The target is an XRE-family transcriptional regulator from Cyanophyceae. The site is a largely helical surface with adjoining loop residues, offering nonpolar side chains, exposed backbone and a few charges. The binder is an antibody Fv, with heavy (HC) and light (LC) chains numbered sequentially rather than by an antibody scheme. All structures and binding effects here are computed, not measured.

Target sequence: MMSTHTLINLEQPKVGQLIRALRQEMQLTQEQFAGMVGVVFTTVNRWEKGHANPSPMALKIIAMKLDELGEKGRDLREKYDS

Starting design: VH: QVQLQESGPGLVKPSETLSLTCTVSGFSITNDPWHWVRQAPGKGLEWLGVIIWEGLTDYNTPFTSRLTISVDTSKNQFSLKLSSVTAADTAVYYCARLNLTDVSHWGQGTLVTVSS VL: EIVLTQSPDFQSVTPKEKVTITCRASQSVSSYLHWYQQKPDQSPKLLIKHASTLLSGIPSRFSGSGSGTDFTLTINSLEAEDAATYYCQQLYNIPLTFGQGTKLEIK

This is the structural model for those sequences.
Amino acid sequence: MMSTHTLINLEQPKVGQLIRALRQEMQLTQEQFAGMVGVVFTTVNRWEKGHANPSPMALKIIAMKLDELGEKGRDLREKYDS
Amino acid sequence: QVQLQESGPGLVKPSETLSLTCTVSGFSITNDPWHWVRQAPGKGLEWLGVIIWEGLTDYNTPFTSRLTISVDTSKNQFSLKLSSVTAADTAVYYCARLNLTDVSHWGQGTLVTVSS
Amino acid sequence: EIVLTQSPDFQSVTPKEKVTITCRASQSVSSYLHWYQQKPDQSPKLLIKHASTLLSGIPSRFSGSGSGTDFTLTINSLEAEDAATYYCQQLYNIPLTFGQGTKLEIK
């Protein structure tokens, strides 16, 4: 009930789709989103295209941001992490 | 060019709170993760925690009850408070911008001694 | 917690010789591993990012290799200024962790 910091084993292609949807909800460019997660923009581009999986640390940061969005973040989780 | 500088008291009494501030210049503190790391004299590096955008934090397990990391975007600063300190908390404290895949930036470090 | 074990802990080295330092992770960290150099009274200096990428301004005698659990930092022809302590760091998962360090001294 308290695991708001972690996306469970979410893999491609769903994790890339979730990342893109979250970034678009926040109205961020890939470069701005990369800054938030602590990676370079080409890494975010590879995640969204399904060419790489995010690390557990990156997923934790993404999960924390989803939690901050409240209902919208919950909707995104339900759509992609089910 | 990004520069980080730690500031705060160099001497703290046991049971009191260690308080440090990191001032960031040449880069906006907003929307990036910011870290604290320490190094006891003659020992290795120990990660303390991170503050992620809008005050979201994560702390190393031994410190979850004593550590608070906060950010002040108007001053472009982030801070560390460690409560109930003992001699085991004597260390050089570093603030850092750590990137998972790219360059990192470290402050100069500041020695904090816990002594009566 | 991901434990990083470096080898050796300490090495005294003759100038111009090749030095190899290893870092073994207790579980895979993919390529999320950095190498730092630290001299006395200085902050860590990043040498190698993301397992194998040499940072601009770092001499080409330094190189990094590996992925998963086994990583290596190599100094091909040691120079006197390379006397320092070297750390690996994983950035794969929280808590972020460092190896215990490898101290290099010049004979």

Residues marked HC or LC belong to the binder. In the starting design, target M57 is surrounded by HC L100, LC I94 and LC L96, and shares a backbone hydrogen bond with LC Y92. CDR-H3 runs along target G38 to V40, while CDR-H2 meets target K60, I61, M64 and K65. This is the first working design, and each variant is made from, and compared with, the working design of the moment.

The first variant changes LC L to V at position 91, Y to I at position 92 and I to V at position 94. Predicted binding is reduced. In the working design, LC Y92 lies against target S55 and P56, LC I94 rests on target M57, and LC L91 only grazes that methionine. Smaller side chains may cover this patch less well, but the variant has no reliable pose and the mutations cannot be separated.

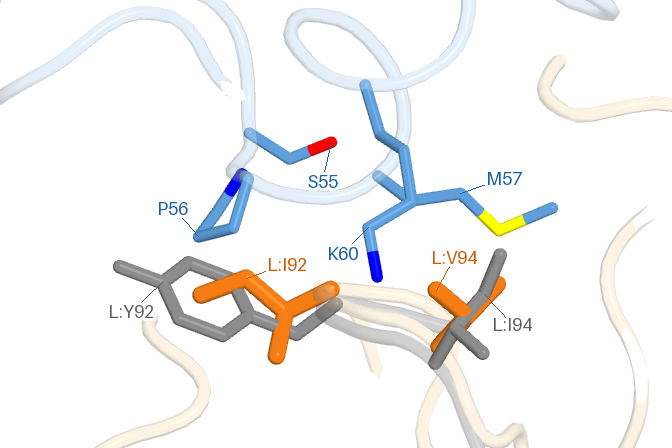
LC Y to I at position 92 and I to V at position 94, overlaid on the working design's pose, with old side chains gray, new ones orange and target S55, P56, M57 and K60 blue. These views use one predicted model apiece and draw its polar contacts as dashes; the description keeps to bonds found in a majority of the models.

LC Y to Q at position 92, made alone, gives a poorer predicted binder. Glutamine could in principle keep the backbone hydrogen bond to target M57, so the likelier loss is the ring's broad surface against target S55 and P56. The new complex is too uncertain to confirm this.

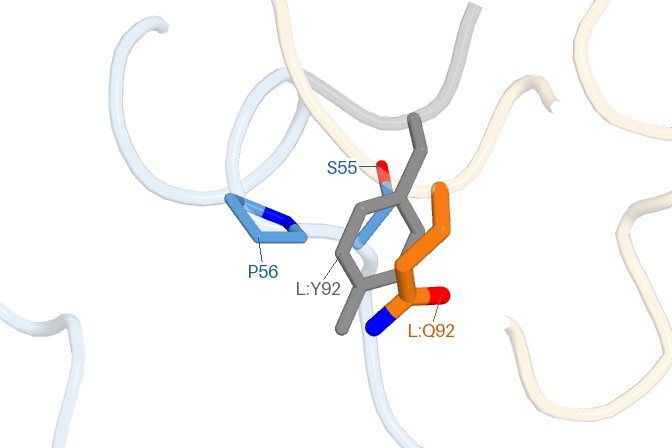
LC Y to Q at position 92, beside target S55 and P56.

The next variant combines LC L to S at position 91, Y to N at position 92 and N to V at position 93. Predicted affinity decreases sharply. The original residues form a continuous stretch of CDR-L3 facing target S55 to M57, with both LC Y92 and LC N93 on target P56. Rewriting it may spoil the loop's fit, although no dependable structure shows how.

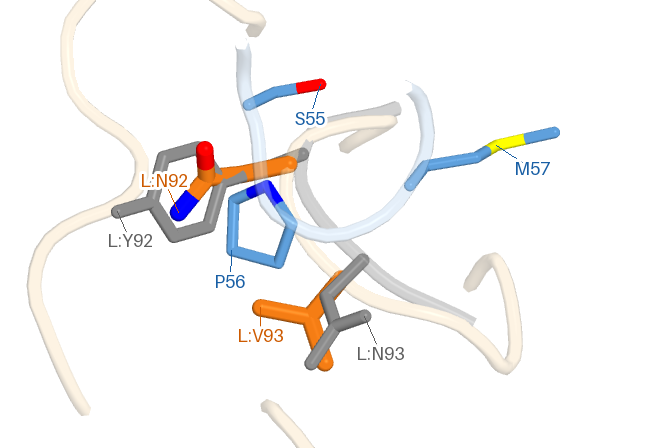
LC Y to N at position 92 and N to V at position 93, overlaid on the working design's pose near target S55, P56 and M57.

HC I to R at position 52 is paired with HC L to F at position 100. This variant is far inferior by the score. HC I52 ordinarily sits on target I61 and M64, and HC L100 on target V39 and M57. A charge on the first nonpolar patch and a bulky ring on the second could each be costly, but the variant cannot be placed with confidence.

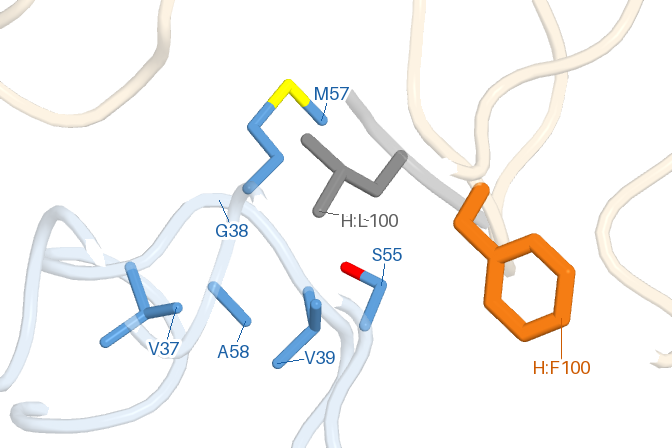
HC L to F at position 100, among target V37, G38, V39, S55, M57 and A58.

With HC N to I at position 31, predicted binding is reduced. This CDR-H1 asparagine only brushes target G35 and M36, and the isoleucine variant has no trustworthy pose, so the contacts do not explain the loss.

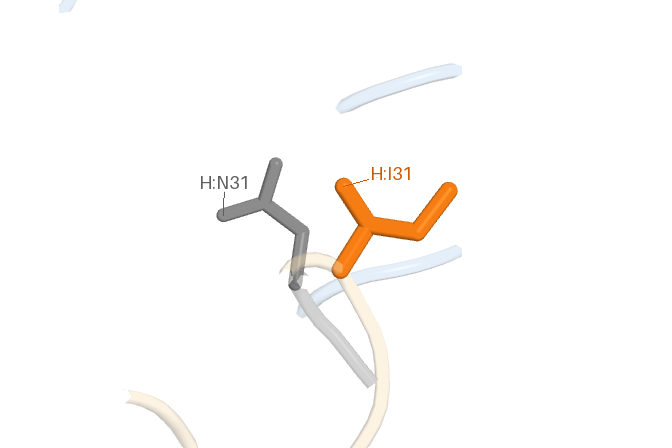
HC N to I at position 31, with no target residue near enough to draw.

Another variant carries HC L to F at position 56, HC L to I at position 100 and LC Y to L at position 92. It is a poorer predicted binder. The replaced residues lie on target M64, on target V39 and M57, and on target S55 and P56, respectively. All the replacements are hydrophobic, which suggests that shape also matters, though their contacts are unresolved.

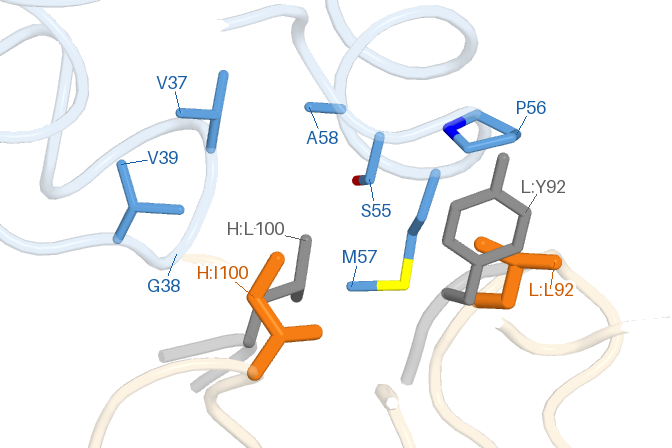
HC L to I at position 100 and LC Y to L at position 92, near target V37 to V39 and S55 to A58.

HC N to Q at position 31, HC D to N at position 102 and LC L to V at position 96 come next. Predicted binding is essentially unchanged. HC Q31 skims target G35, while HC N102 and LC V96 keep only marginal contact with target V40 and M57, respectively. Packing is also lost between HC W53 and target K65, and between LC Y92 and target S55. In exchange, HC D32 gains a backbone hydrogen bond with target G35, HC P33 meets target V37, and HC L56 reaches target K65. Gains and losses appear to cancel, and the mutations are not kept.

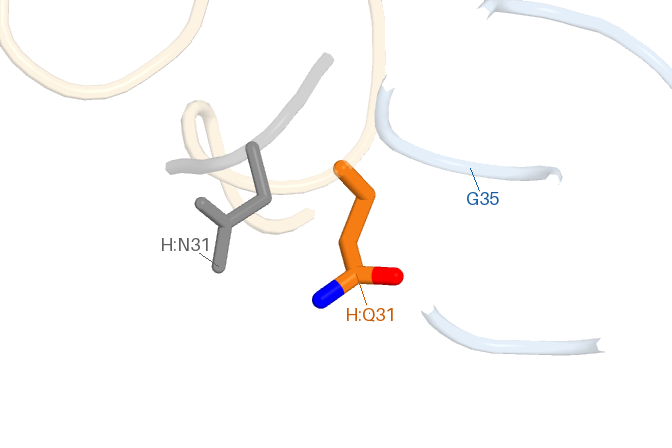
HC N to Q at position 31, beside target G35.

HC L to F at position 100 is combined with LC Y to W at position 32, and predicted affinity decreases. Both mutations enlarge a residue already in contact, HC L100 with target V39 and M57, and LC Y32 with target S55. Crowding is plausible, but the modelled pose is too doubtful to show it.

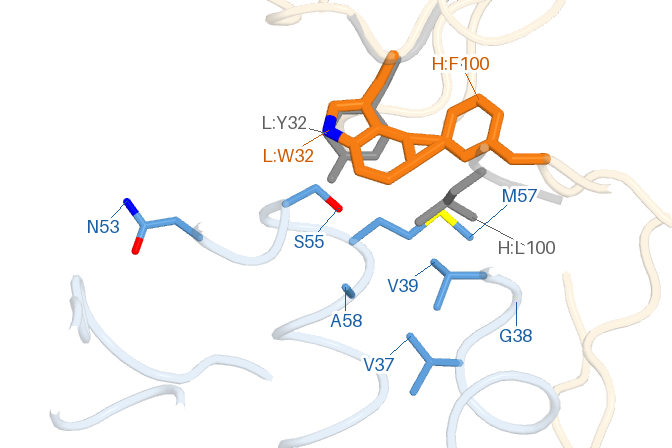
HC L to F at position 100 and LC Y to W at position 32, overlaid on the working design's pose near target residues including V39, N53, S55 and M57.

On its own, HC L to I at position 100 is about equal by the score. Like leucine, isoleucine contacts target V39 and M57 and makes the backbone hydrogen bond with target G38. Either aliphatic shape seems to fit, so the earlier loss in a variant containing HC I100 more likely involves HC F56 or LC L92. The working design keeps leucine.

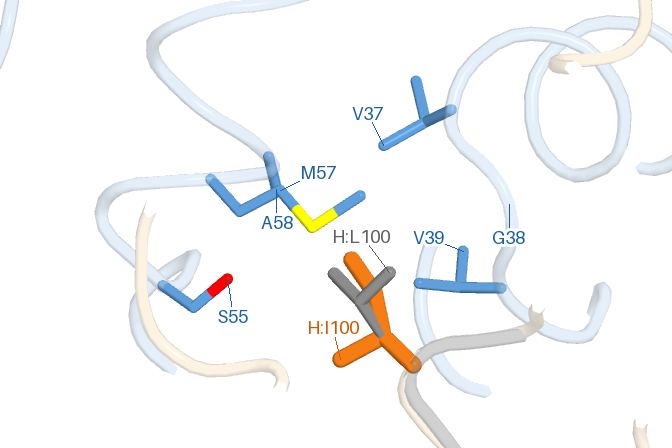
HC L to I at position 100, among target V37, G38, V39, S55, M57 and A58.

The variant with HC T to K at position 101, LC N to L at position 93 and LC L to N at position 96 is a poorer predicted binder. Beforehand, HC T101 lightly touches target G38 to V40 and T43, LC N93 lies on target P56, and LC L96 lies on target M57. A polar amide beside the methionine or a long cation beside the loop could be unfavorable. Without a credible pose, neither idea can be checked.

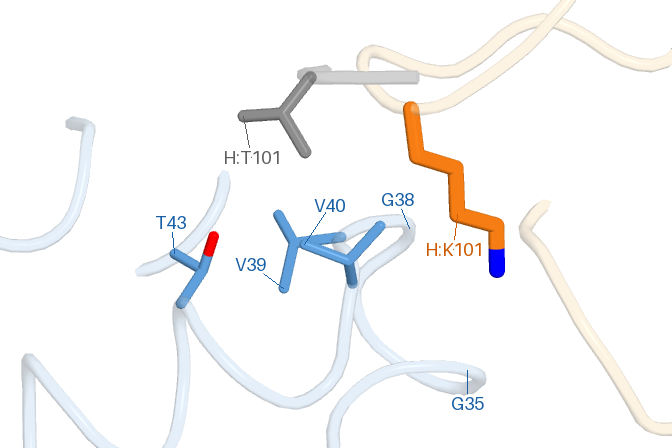
HC T to K at position 101, near target G35, G38, V39, V40 and T43.

The next variant has HC W to S at position 53, HC N to H at position 99 and LC I to D at position 94. Predicted affinity increases greatly. Where HC W53 leans on target K65, the small serine instead hydrogen-bonds to target E68. HC H99 keeps the asparagine's hydrogen bond to the backbone of target G38, adds one to that of target V39, and lies against both residues. LC D94 trades nonpolar contact with target M57 for a salt bridge to target K60.

Elsewhere, HC N31 gains a hydrogen bond to target K65, HC L56 reaches target E68, and HC L100 meets target A58. Better polar pairing around the hydrophobic center probably underlies the gain, though no single mutation can be credited. All three enter the working design.

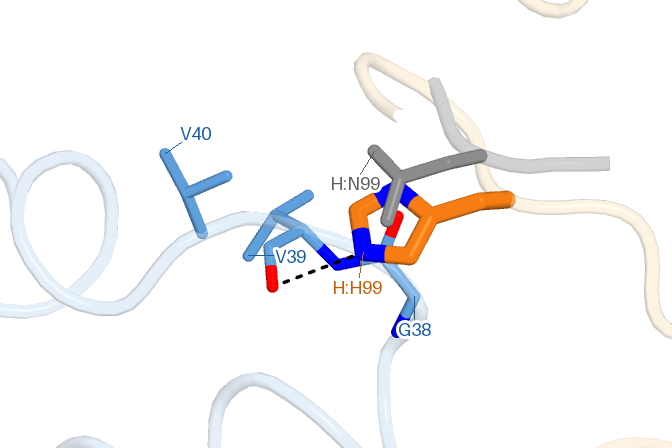
HC N to H at position 99, beside target G38, V39 and V40.

On this background, HC D to L at position 102 is inferior by the score. Leucine contacts target V40 just as aspartate does, but HC H99 loses its hydrogen bond to target G38 and its packing against target V39. The cost therefore looks indirect, perhaps through a shift in CDR-H3. Aspartate stays.

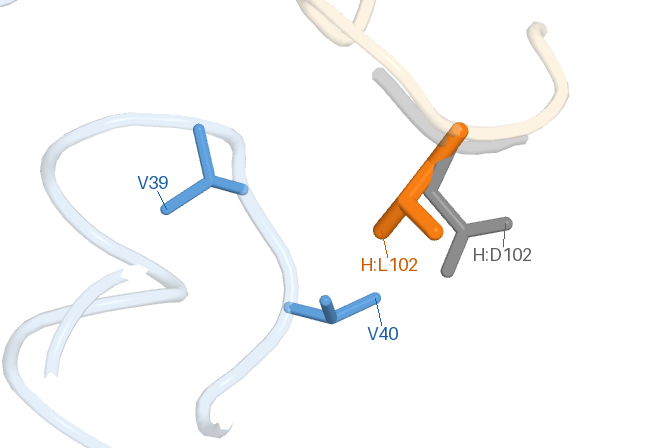
HC D to L at position 102, beside target V39 and V40.

With LC N to T at position 93, predicted binding is improved. Both residues rest on target P56, so the contacts do not account for the difference. Threonine's compact polar side chain may suit the loop's shape. The mutation is carried forward.

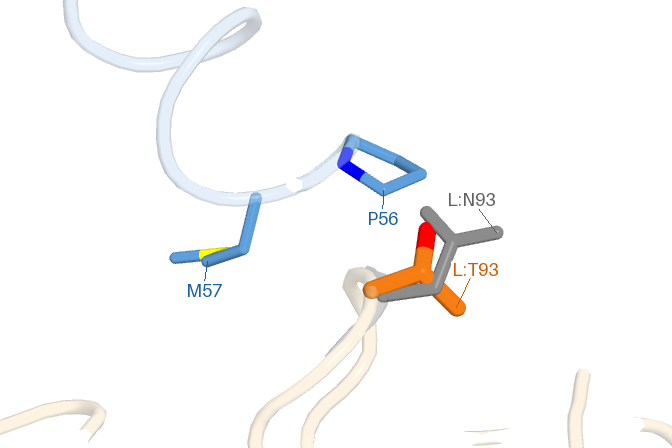
LC N to T at position 93, beside target P56 and M57.

LC L to S at position 96 gives a much poorer predicted binder. Leucine is part of the nonpolar wall around target M57, and the serine variant has no well-defined pose. A small polar side chain probably leaves a gap there. This fits the earlier combinations, in which valine at this position accompanies no change and asparagine accompanies a loss. Leucine is retained.

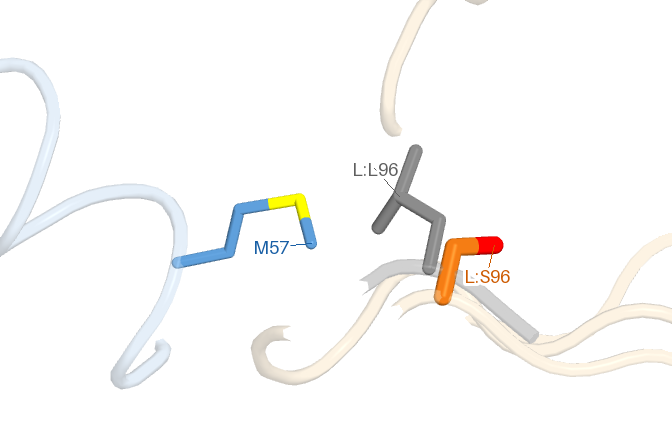
LC L to S at position 96, beside target M57.

HC D to Y at position 32 is made together with HC T to E at position 101. The result is a better predicted binder. HC Y32 settles against target G35, which the aspartate only grazes. HC E101 turns the threonine's glancing contacts into packing against target V39 and T43, plus hydrogen bonds to target T43 and the backbone of target V40. Its longer reach plausibly brings a carboxylate to these donors. HC L100 loses contact with target A58. The separate contributions of the mutations are unknown, and both are kept.

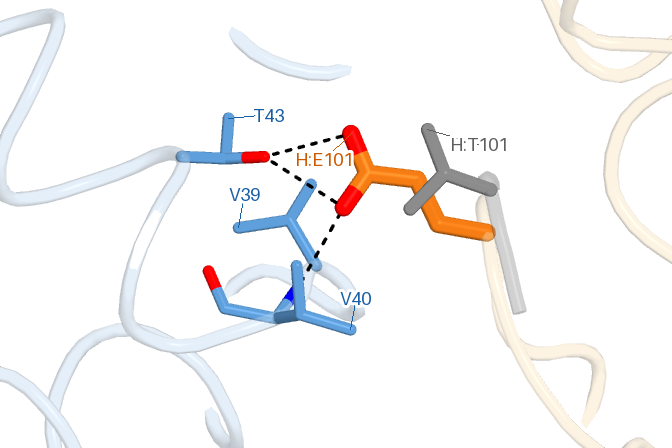
HC T to E at position 101, beside target V39, V40 and T43.

This working design is the best of the series and a far better predicted binder than the start. It differs from the start by HC Y32, S53, H99 and E101, and LC T93 and D94.

Final design: VH: QVQLQESGPGLVKPSETLSLTCTVSGFSITNYPWHWVRQAPGKGLEWLGVIISEGLTDYNTPFTSRLTISVDTSKNQFSLKLSSVTAADTAVYYCARLHLEDVSHWGQGTLVTVSS VL: EIVLTQSPDFQSVTPKEKVTITCRASQSVSSYLHWYQQKPDQSPKLLIKHASTLLSGIPSRFSGSGSGTDFTLTINSLEAEDAATYYCQQLYTDPLTFGQGTKLEIK

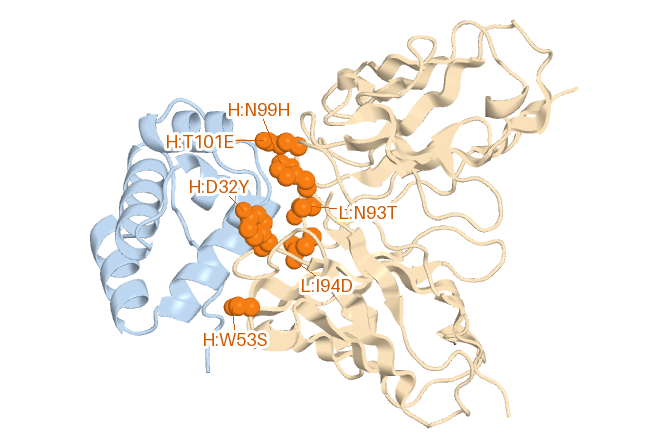
The whole final complex, with the target pale blue, the binder pale orange and side chains that differ from the start as orange spheres.

For this target, the predictions favor a hydrophobic center bordered by matched polar groups. Target M57 calls for aliphatic partners, with leucine or isoleucine at HC 100 and leucine at LC 96. Target S55 and P56 are well served by tyrosines at LC 32 and 92 and threonine at LC 93, while HC I52 and L56 cover the patch around target I61 and M64.

The target loop from G38 to V40 offers backbone hydrogen bonds, taken up by HC H99, the HC L100 backbone and HC E101, with HC Y32 on nearby target G35. The charged helix is met by acidic HC D58 and LC D94 at target K60, and by small polar HC N31 and S53 at target K65 and E68. Several of these choices are supported only in combination.

The predictions argue against serine at LC 96, glutamine in place of the ring at LC 92, isoleucine at HC 31 and leucine at HC 102. On the weaker evidence of combined mutations, they also disfavor other replacements of LC Y92, phenylalanine at HC 100 and arginine at HC 52.